Target: DUF488 domain-containing protein from an unclassified Methanosarcina

Target sequence: MEVKMLLETDFAHLKENISKNTEARFYVIMQHPPKYVRFNQIQECRILSPSDELLQKYKFGSVTWDGFKKKYLNDLKNPIARARIKFIAQESKVHDVYLVSDCDSEDYCYRILLQDAIENFK

Starting minibinder: MSEEERKRFAREYLRELYGTLAKEDPKLGEAFLKLLKKFEGSEDKGNVADDFEDELEKVIKAKQ

The two are predicted to dock like this:
Amino acid sequence: MEVKMLLETDFAHLKENISKNTEARFYVIMQHPPKYVRFNQIQECRILSPSDELLQKYKFGSVTWDGFKKKYLNDLKNPIARARIKFIAQESKVHDVYLVSDCDSEDYCYRILLQDAIENFK
Amino acid sequence: MSEEERKRFAREYLRELYGTLAKEDPKLGEAFLKLLKKFEGSEDKGNVADDFEDELEKVIKAKQ
Repeated sequence: MEVKMLLETDFAHLKENISKNTEARFYVIMQHPPKYVRFNQIQECRILSPSDELLQKYKFGSVTWDGFKKKYLNDLKNPIARARIKFIAQESKVHDVYLVSDCDSEDYCYRILLQDAIENFK
Repeated sequence: MSEEERKRFAREYLRELYGTLAKEDPKLGEAFLKLLKKFEGSEDKGNVADDFEDELEKVIKAKQ
């Protein structure tokens, strides 16, 4: 019995991953994603992205990672965000689901925080 | 994924969203339905859910 997974990819590998896994679902979690080829498996999901303000504060050192994490996780308590997280968690039980972003570091990427939130909902 | 399958998932998500909002506050559920009527006839393609969610978030914040 195959275990379905919550995965990640960047835009450079997006088309490749769609081609290799035609049953997977892809969620773009960015406020301002780059141009990419649209496929039915891809949905944009801005409600799960950190705000522009929060991303800039972290980028320019106005907030620590711990401060970013606290604010982002609090922003995810939004009922729209909660509904999306629940839906993705349920979907990842029967499909591989990719979170698409372009974080510079896996250790300090909001994708990791979102992955944990989704997994905790399972 | 076919276009029909994508539309089915979009409908399932909207149903989940309504349930979440209405459970938290019936007035939020009413706001959801009212806003949904404004999107009636919109094409169910690409980022329709994001556009709807952007407007819904504005409505929720306005009721605070």

All structures and binding outcomes described here were predicted by computation, and none was measured.

## Trial 1

As a variant of the starting design, the first parent, Y13W+E24K+E53T+L56V was predicted to be a far weaker binder. No reliable bound structure emerged. In the parent, Tyr13 had rested against the target's Ala83, Arg84 and Phe87, Glu24 and Glu53 had formed salt bridges with Arg82 and Arg84 respectively, and Leu56 had met Ile80. Removing both acids opposite these arginines plausibly hurt, although no mutation was tested alone.

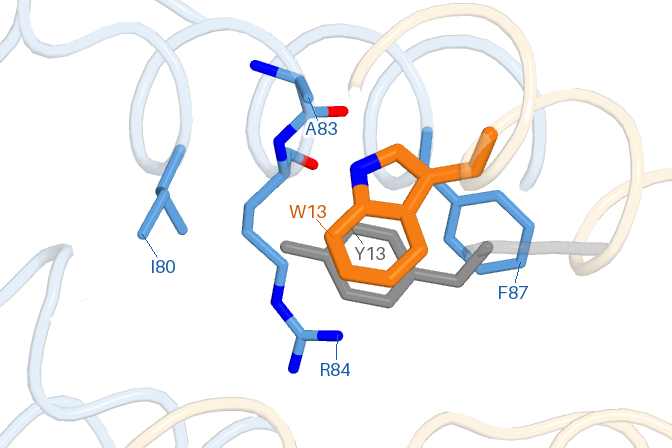
Y13W beside the target's Ile80, Ala83, Arg84 and Phe87, with the old side chain gray, the new one orange and target residues blue. Dashes in these pictures mark polar contacts in a single prediction; a bond that most other predictions lack is treated as absent in the text.

## Trial 2

Incorporating D50L+E57D boosted predicted affinity. Asp50, in the binder's third helix, had formed a salt bridge and a hydrogen bond with the target's Arg46, but lay close to the like-charged Glu44. Leu50 kept contact with both residues without that repulsion, which may have outweighed the lost polar bonds. The shorter Asp57 retained the hydrogen bond to the target's Asn78 and added contact with Ile47. This variant became the parent.

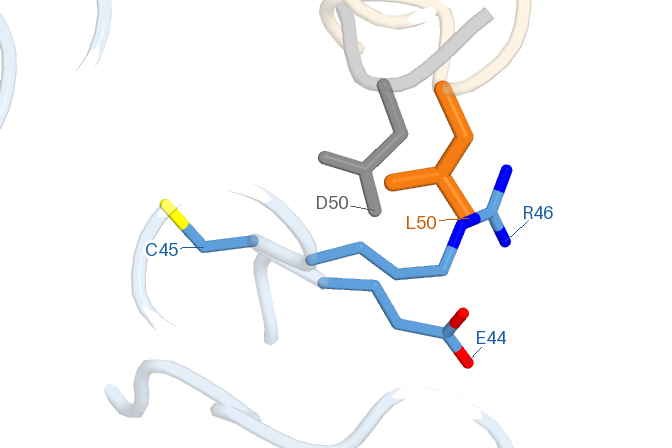
D50L beside the target's Glu44, Cys45 and Arg46.

## Trial 3

The binder with N47L+D57E was expected to bind far less avidly than the parent. Leu47 gained contact with the target's Gln43, but Glu57, while still touching Ile47, lost the hydrogen bond to Asn78. Glutamate had made that bond in the starting design, so its length alone seemed an incomplete explanation. The parent was kept.

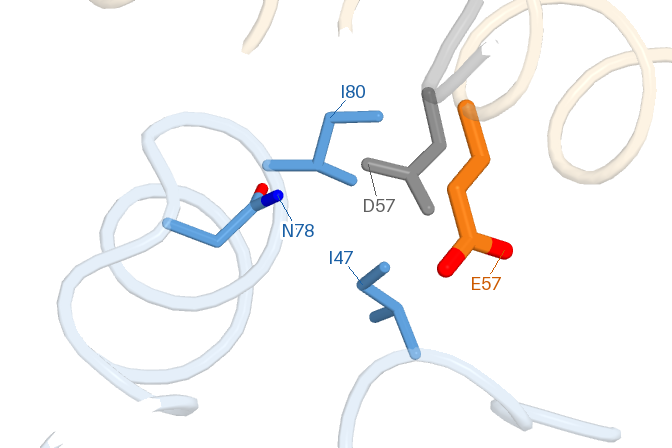
D57E beside the target's Ile47, Asn78 and Ile80.

## Trial 4

The model suggested that S2D+E24N left affinity lower than before. Binder residue 2 only grazed the target's Asn40 in either form. Replacing Glu24 with neutral asparagine removed the salt bridge to the target's Arg82, the likelier cause of the decline. A new bridge between the binder's Glu5 and the target's Arg25 apparently did not compensate, and neither mutation was retained.

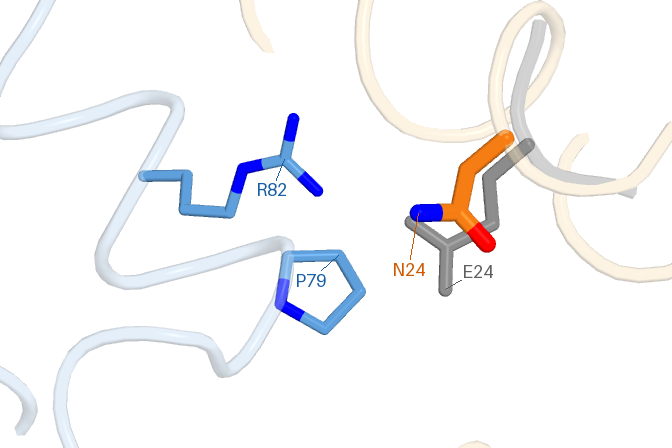
E24N beside the target's Pro79 and Arg82.

## Trial 5

The binder bearing F9S+G46N outperformed the parent in the predictions and replaced it. Phe9, in the first helix, had lain against the target's Arg25, Phe87, Glu91 and His95, whereas Ser9 merely brushed Phe87 and Glu91. Asn46 made only glancing contact with the target's Arg38. The binder's Glu5 gained a salt bridge to Arg25, perhaps helped by removal of the ring, but the contacts did not fully explain the improvement.

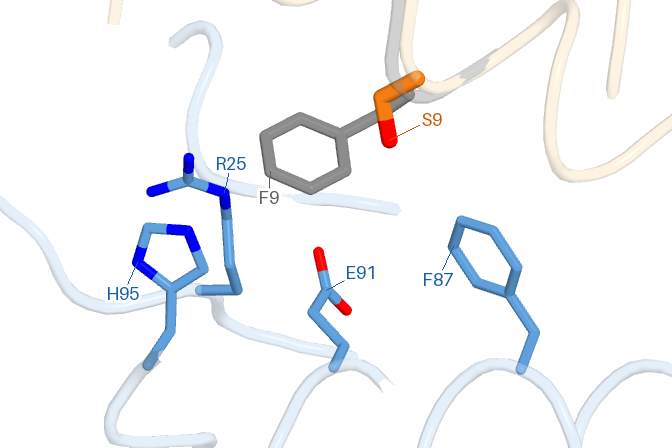
F9S beside the target's Arg25, Phe87, Glu91 and His95.

## Trial 6

As a variant of the parent, T20E+K27E was modelled as a much weaker binder and was discarded. Thr20 had sat against the target's Pro79 and Ala83, but Glu20 found no stable partner here, and residue 27 had none before or after. The binder shifted on the target, and its Met1 came away from Arg25 and Asn40. Which mutation drove the movement was unclear.

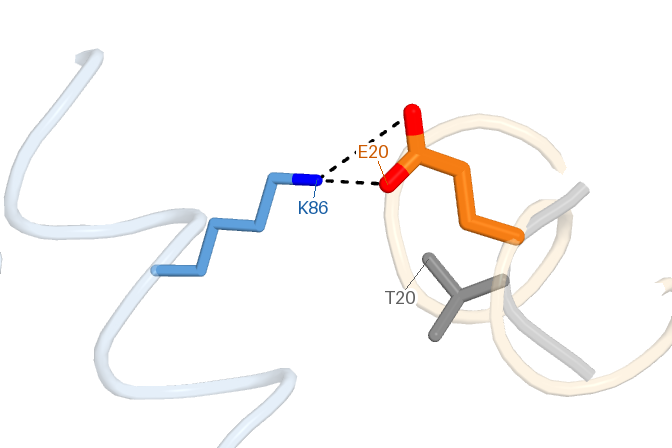
T20E near the target's Lys86, with the old binder laid onto the new pose.

## Trial 7

Incorporating E12D+Y13D+L17Q+D54E sharply reduced predicted affinity, leaving no dependable model of the complex. The parent's Tyr13 and Leu17 had together covered the target's Ile80, Ala83, Arg84 and Phe87, with Glu12 also against Phe87 and Asp54 paired with Arg46. Putting aspartate and glutamine on this largely nonpolar patch probably sacrificed hydrophobic packing. The parent stayed.

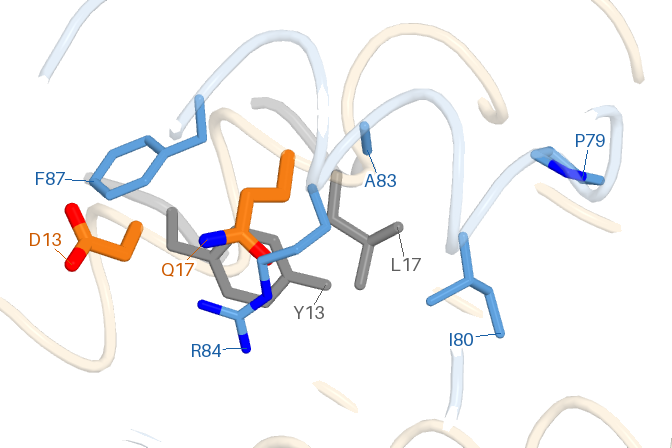
L17Q and Y13D beside the target's Pro79, Ile80, Ala83, Arg84 and Phe87, with the variant laid onto the earlier design's pose.

## Trial 8

The binder with E5M+L21E was predicted to bind much less avidly than the parent, and could not be placed on the target with confidence. Methionine could not replace Glu5's salt bridge to the target's Arg25, and glutamate put a charge where Leu21 had met the nonpolar ring of Pro79. Either mismatch could have mattered, and both mutations were dropped.

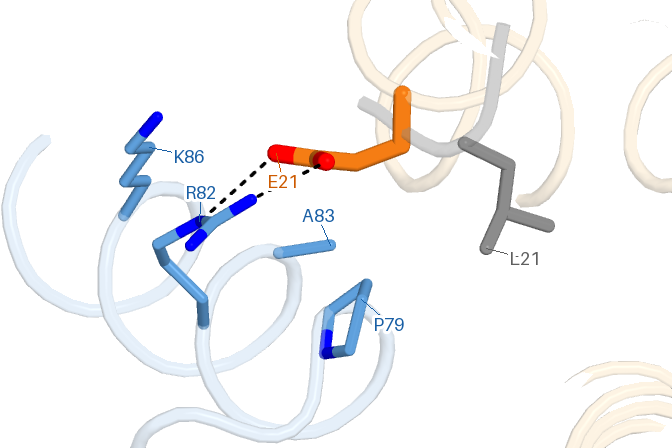
L21E beside the target's Pro79, Arg82, Ala83 and Lys86.

## Trial 9

The model suggested that E12D+T20S+E24M+D57Y left affinity far lower than before. No trustworthy complex emerged, so the parent was kept. The first two mutations trimmed side chains that had touched the target's Phe87, Pro79 and Ala83. Met24 lacked the charge to pair with the target's Arg82, and Tyr57 put a bulky ring where aspartate had bonded to Asn78. Their separate effects could not be resolved.

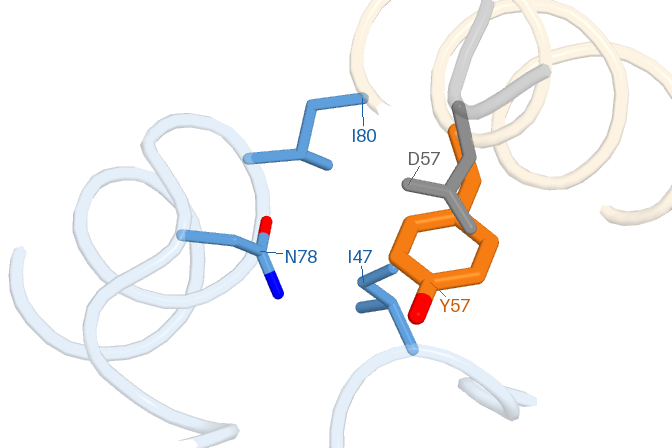
D57Y beside the target's Ile47, Asn78 and Ile80.

## Trial 10

The binder bearing M1F+E3I+D54E+L56A underperformed the parent by a wide computed margin and was set aside. Phe1 kept Met1's contacts with the target's Arg25, Asn40 and Gln41 but lost the backbone hydrogen bond to Asn40. Ala56 scarcely reached the target's Ile80, which Leu56 had covered. These losses were the likeliest causes, since Glu54 preserved the salt bridge to Arg46 and residue 3 remained peripheral.

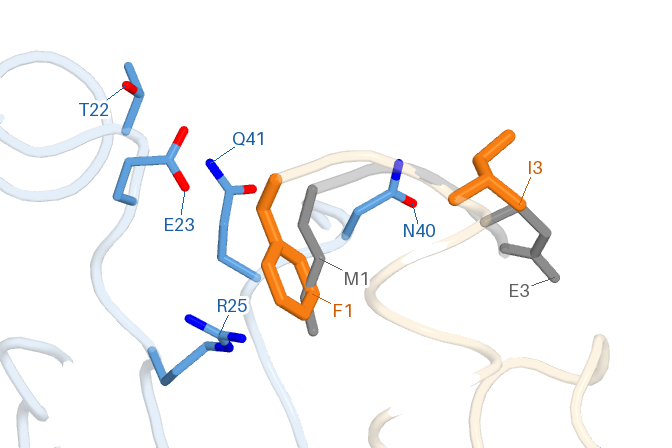
M1F and E3I beside the target's Arg25, Asn40 and Gln41.

## Trial 11

As a variant of the parent, E16T+T20E+E24D+A49I was predicted to be a stronger binder, and it was carried forward. Thr16 gave up Glu16's salt bridge to the target's Lys86 but touched both Lys86 and Ala83. Glu20 now formed salt bridges with Arg82 and Lys86, Asp24 kept the bridge to Arg82, and Ile49 just reached Arg84. The binder's Tyr13 also gained a hydrogen bond to Arg84.

T20E had fared very differently in trial 6, where Glu16 was still present one helical turn away. Removing that neighboring acid may have let Glu20 take over Lys86, although the other mutations differed too.

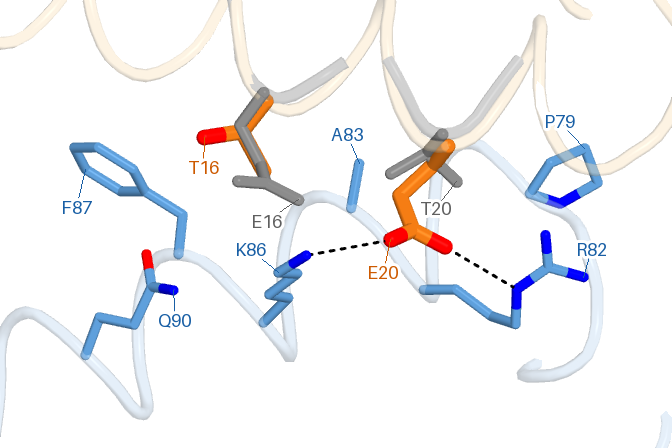
T20E and E16T beside the target's Pro79, Arg82, Ala83, Lys86 and Phe87.

## Trial 12

Incorporating M1L+I60S reduced predicted affinity, so the parent stood. Leu1 reproduced Met1's contacts, including the backbone hydrogen bond to the target's Asn40. Ile60 had covered the target's Pro79 and Ile80, whereas the small, polar Ser60 only skimmed Pro79. That lost packing was the more plausible cause, alongside the loss of the salt bridge from the binder's Asp24 to Arg82.

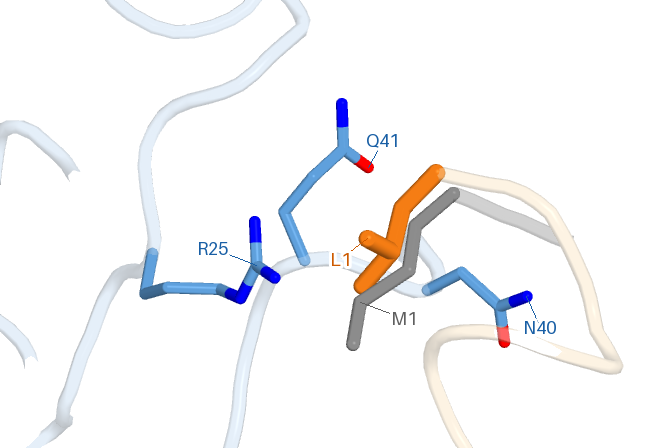
M1L beside the target's Arg25, Asn40 and Gln41.

## Trial 13

The binder with F39K+N47D was expected to bind more avidly than the parent, and took its place. Neither position held a lasting contact with the target before or after, so any benefit was presumably indirect. The binder's Glu5 and Lys23 no longer lay near the like-charged target residues Glu23 and Lys86, respectively, and its Asp24 gained contact with Pro79. Relief of repulsion may have outweighed a lost hydrogen bond between the binder's Asn46 and the target's Ile42 backbone.

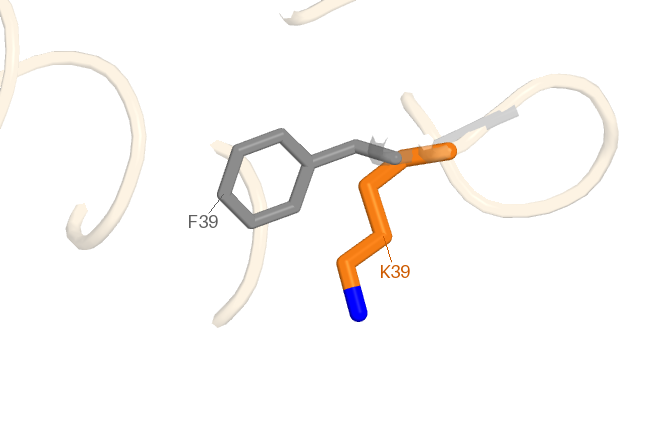
F39K, with no target residue close enough to be drawn.

## Trial 14

The model suggested that Y13W+T16W+L50Q+D54G left affinity about where it was, and the parent was retained. Trp13 kept tyrosine's packing but lost its hydrogen bond to the target's Arg84. Trp16 reached Phe87 and bonded to the Ala83 backbone, while Gln50 bonded to the backbone of Glu44 and Arg46. However, the binder's Gly54 gave up the salt bridge to Arg46, and its Glu20 lost the one to Arg82. Gains and losses appeared to cancel.

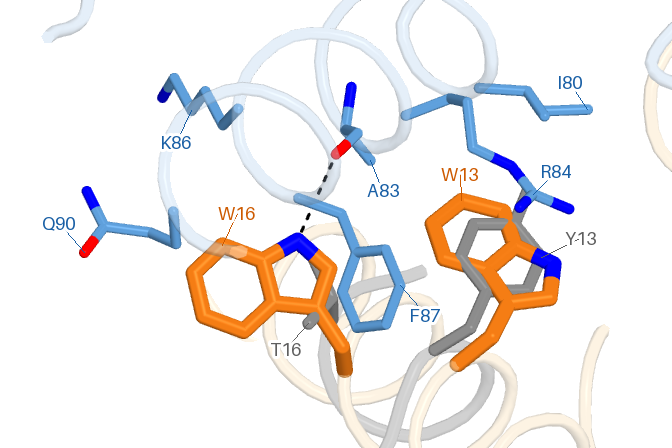
Y13W and T16W beside the target's Ile80, Ala83, Arg84, Lys86 and Phe87.

## Trial 15

The binder bearing E20M+L50P underperformed the parent in the predictions and was not kept. Met20 lay against the target's Arg82, Ala83 and Lys86 but could not form glutamate's salt bridges. Pro50 still touched the target's Glu44 but lost Arg46, and proline may also have strained the binder's third helix. A salt bridge regained between the binder's Asp51 and Arg46 was apparently not enough.

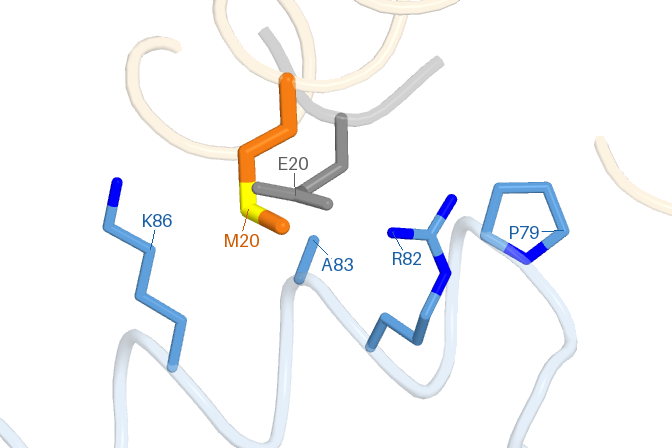
E20M beside the target's Pro79, Arg82, Ala83 and Lys86.

## Trial 16

As a variant of the parent, L17M+N46K was computed to be a far weaker binder and was rejected. Met17 stayed on the target's Ala83 but traded Ile80 for Arg84, suggesting that leucine's branched shape fitted better. Lys46 added hydrogen bonds to the backbone of the target's Phe39 and Ile42, yet the binder's Glu3 and Arg6 both lost contact with Asn40. Either mutation could have unsettled the fit.

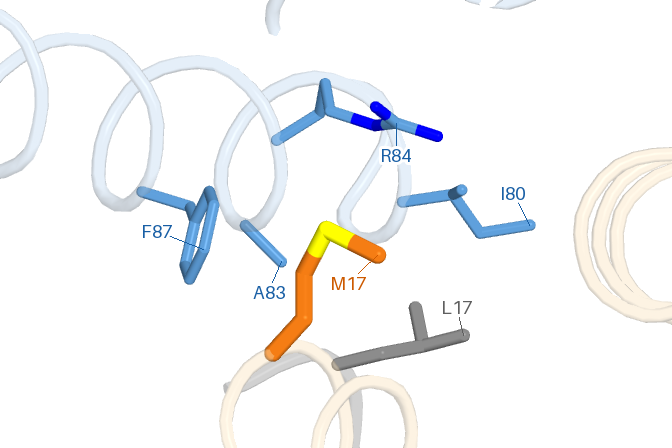
L17M beside the target's Ile80, Ala83, Arg84 and Phe87.

## Trial 17

Incorporating T16W+E53I greatly reduced predicted affinity and gave no credible bound structure, so the parent remained. Thr16 had touched the target's Ala83 and Lys86, and tryptophan had been accommodated there in trial 14. Suspicion therefore fell on replacing Glu53, which had both leaned on the target's Ile80 and paired with Arg84. Isoleucine could offer nonpolar contact but no charge.

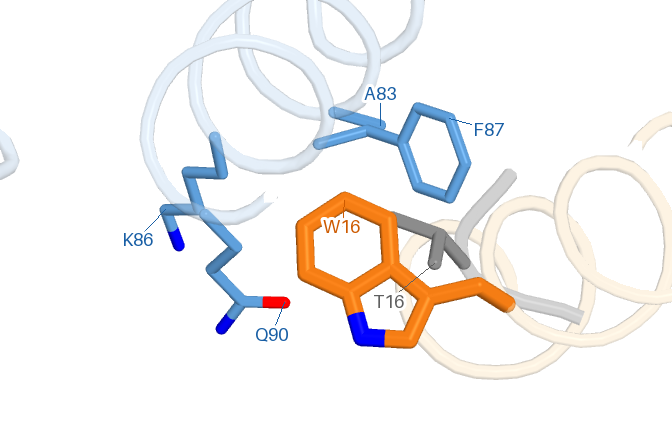
T16W beside the target's Ala83, Lys86, Phe87 and Gln90.

## Trial 18

The binder with M1I+L17K+L28A+L50V was expected to bind far less avidly than the parent, and its position on the target was uncertain. Lys17 put a positive charge where leucine had covered the target's Ile80 and Ala83, near Arg84, making it a likely contributor. The other mutations altered side chains that had met the target's Asn40 loop (Met1), Glu44 and Arg46 (Leu50) and, faintly, Pro79 (Leu28). None was carried forward.

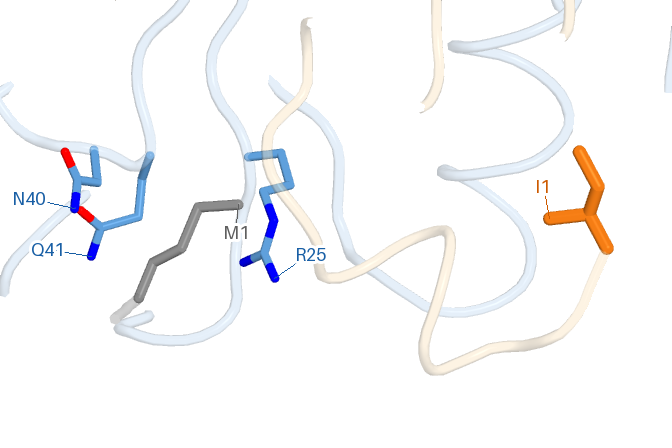
M1I beside the target's Arg25, Asn40 and Gln41, with the variant laid onto the earlier design's pose.

## The final design

The best design came from trial 13 and carried F9S+E16T+T20E+E24D+F39K+G46N+N47D+A49I+D50L+E57D. It was predicted to bind far better than the starting design, with a confidently modelled interface.

Final sequence: MSEEERKRSAREYLRTLYGELAKDDPKLGEAFLKLLKKKEGSEDKNDVILDFEDELDKVIKAKQ

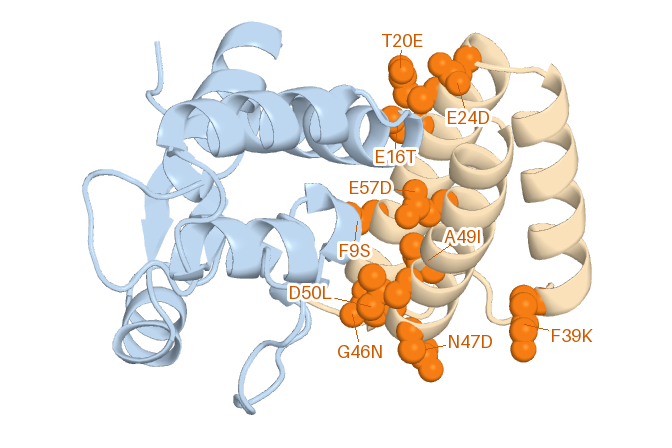
The whole final complex, with the target pale blue, the binder pale orange and side chains that differ from the start as orange spheres.

## What the target wants

The predictions favored nonpolar coverage of the target's Pro79, Ile80, Ala83 and Phe87, supplied by the binder's Tyr13, Leu17, Leu21 and Ile60. Tryptophan was tolerated at position 13 in one combination, but every variant replacing Leu17 fared far worse.

Around that patch, they favored acids facing the target's basic residues: Glu20 for Arg82 and Lys86, Glu53 for Arg84, Glu5 for Arg25 and, less critically, Asp54 for Arg46. Glu20 succeeded alongside a neutral Thr16, and an acid was also preferred at position 24, near Arg82. Elsewhere, the best combinations had an uncharged residue at position 50 opposite the target's Glu44, Asp57 bonded to Asn78, and Met1 held against Asn40 by a backbone hydrogen bond.

The predictions disfavored polar or charged replacements on the nonpolar patch, shrinking Leu56 or Ile60, removing the charge of Glu53, and leaving like charges close together across the interface. Because mutations always came in groups, each of these preferences remained an inference.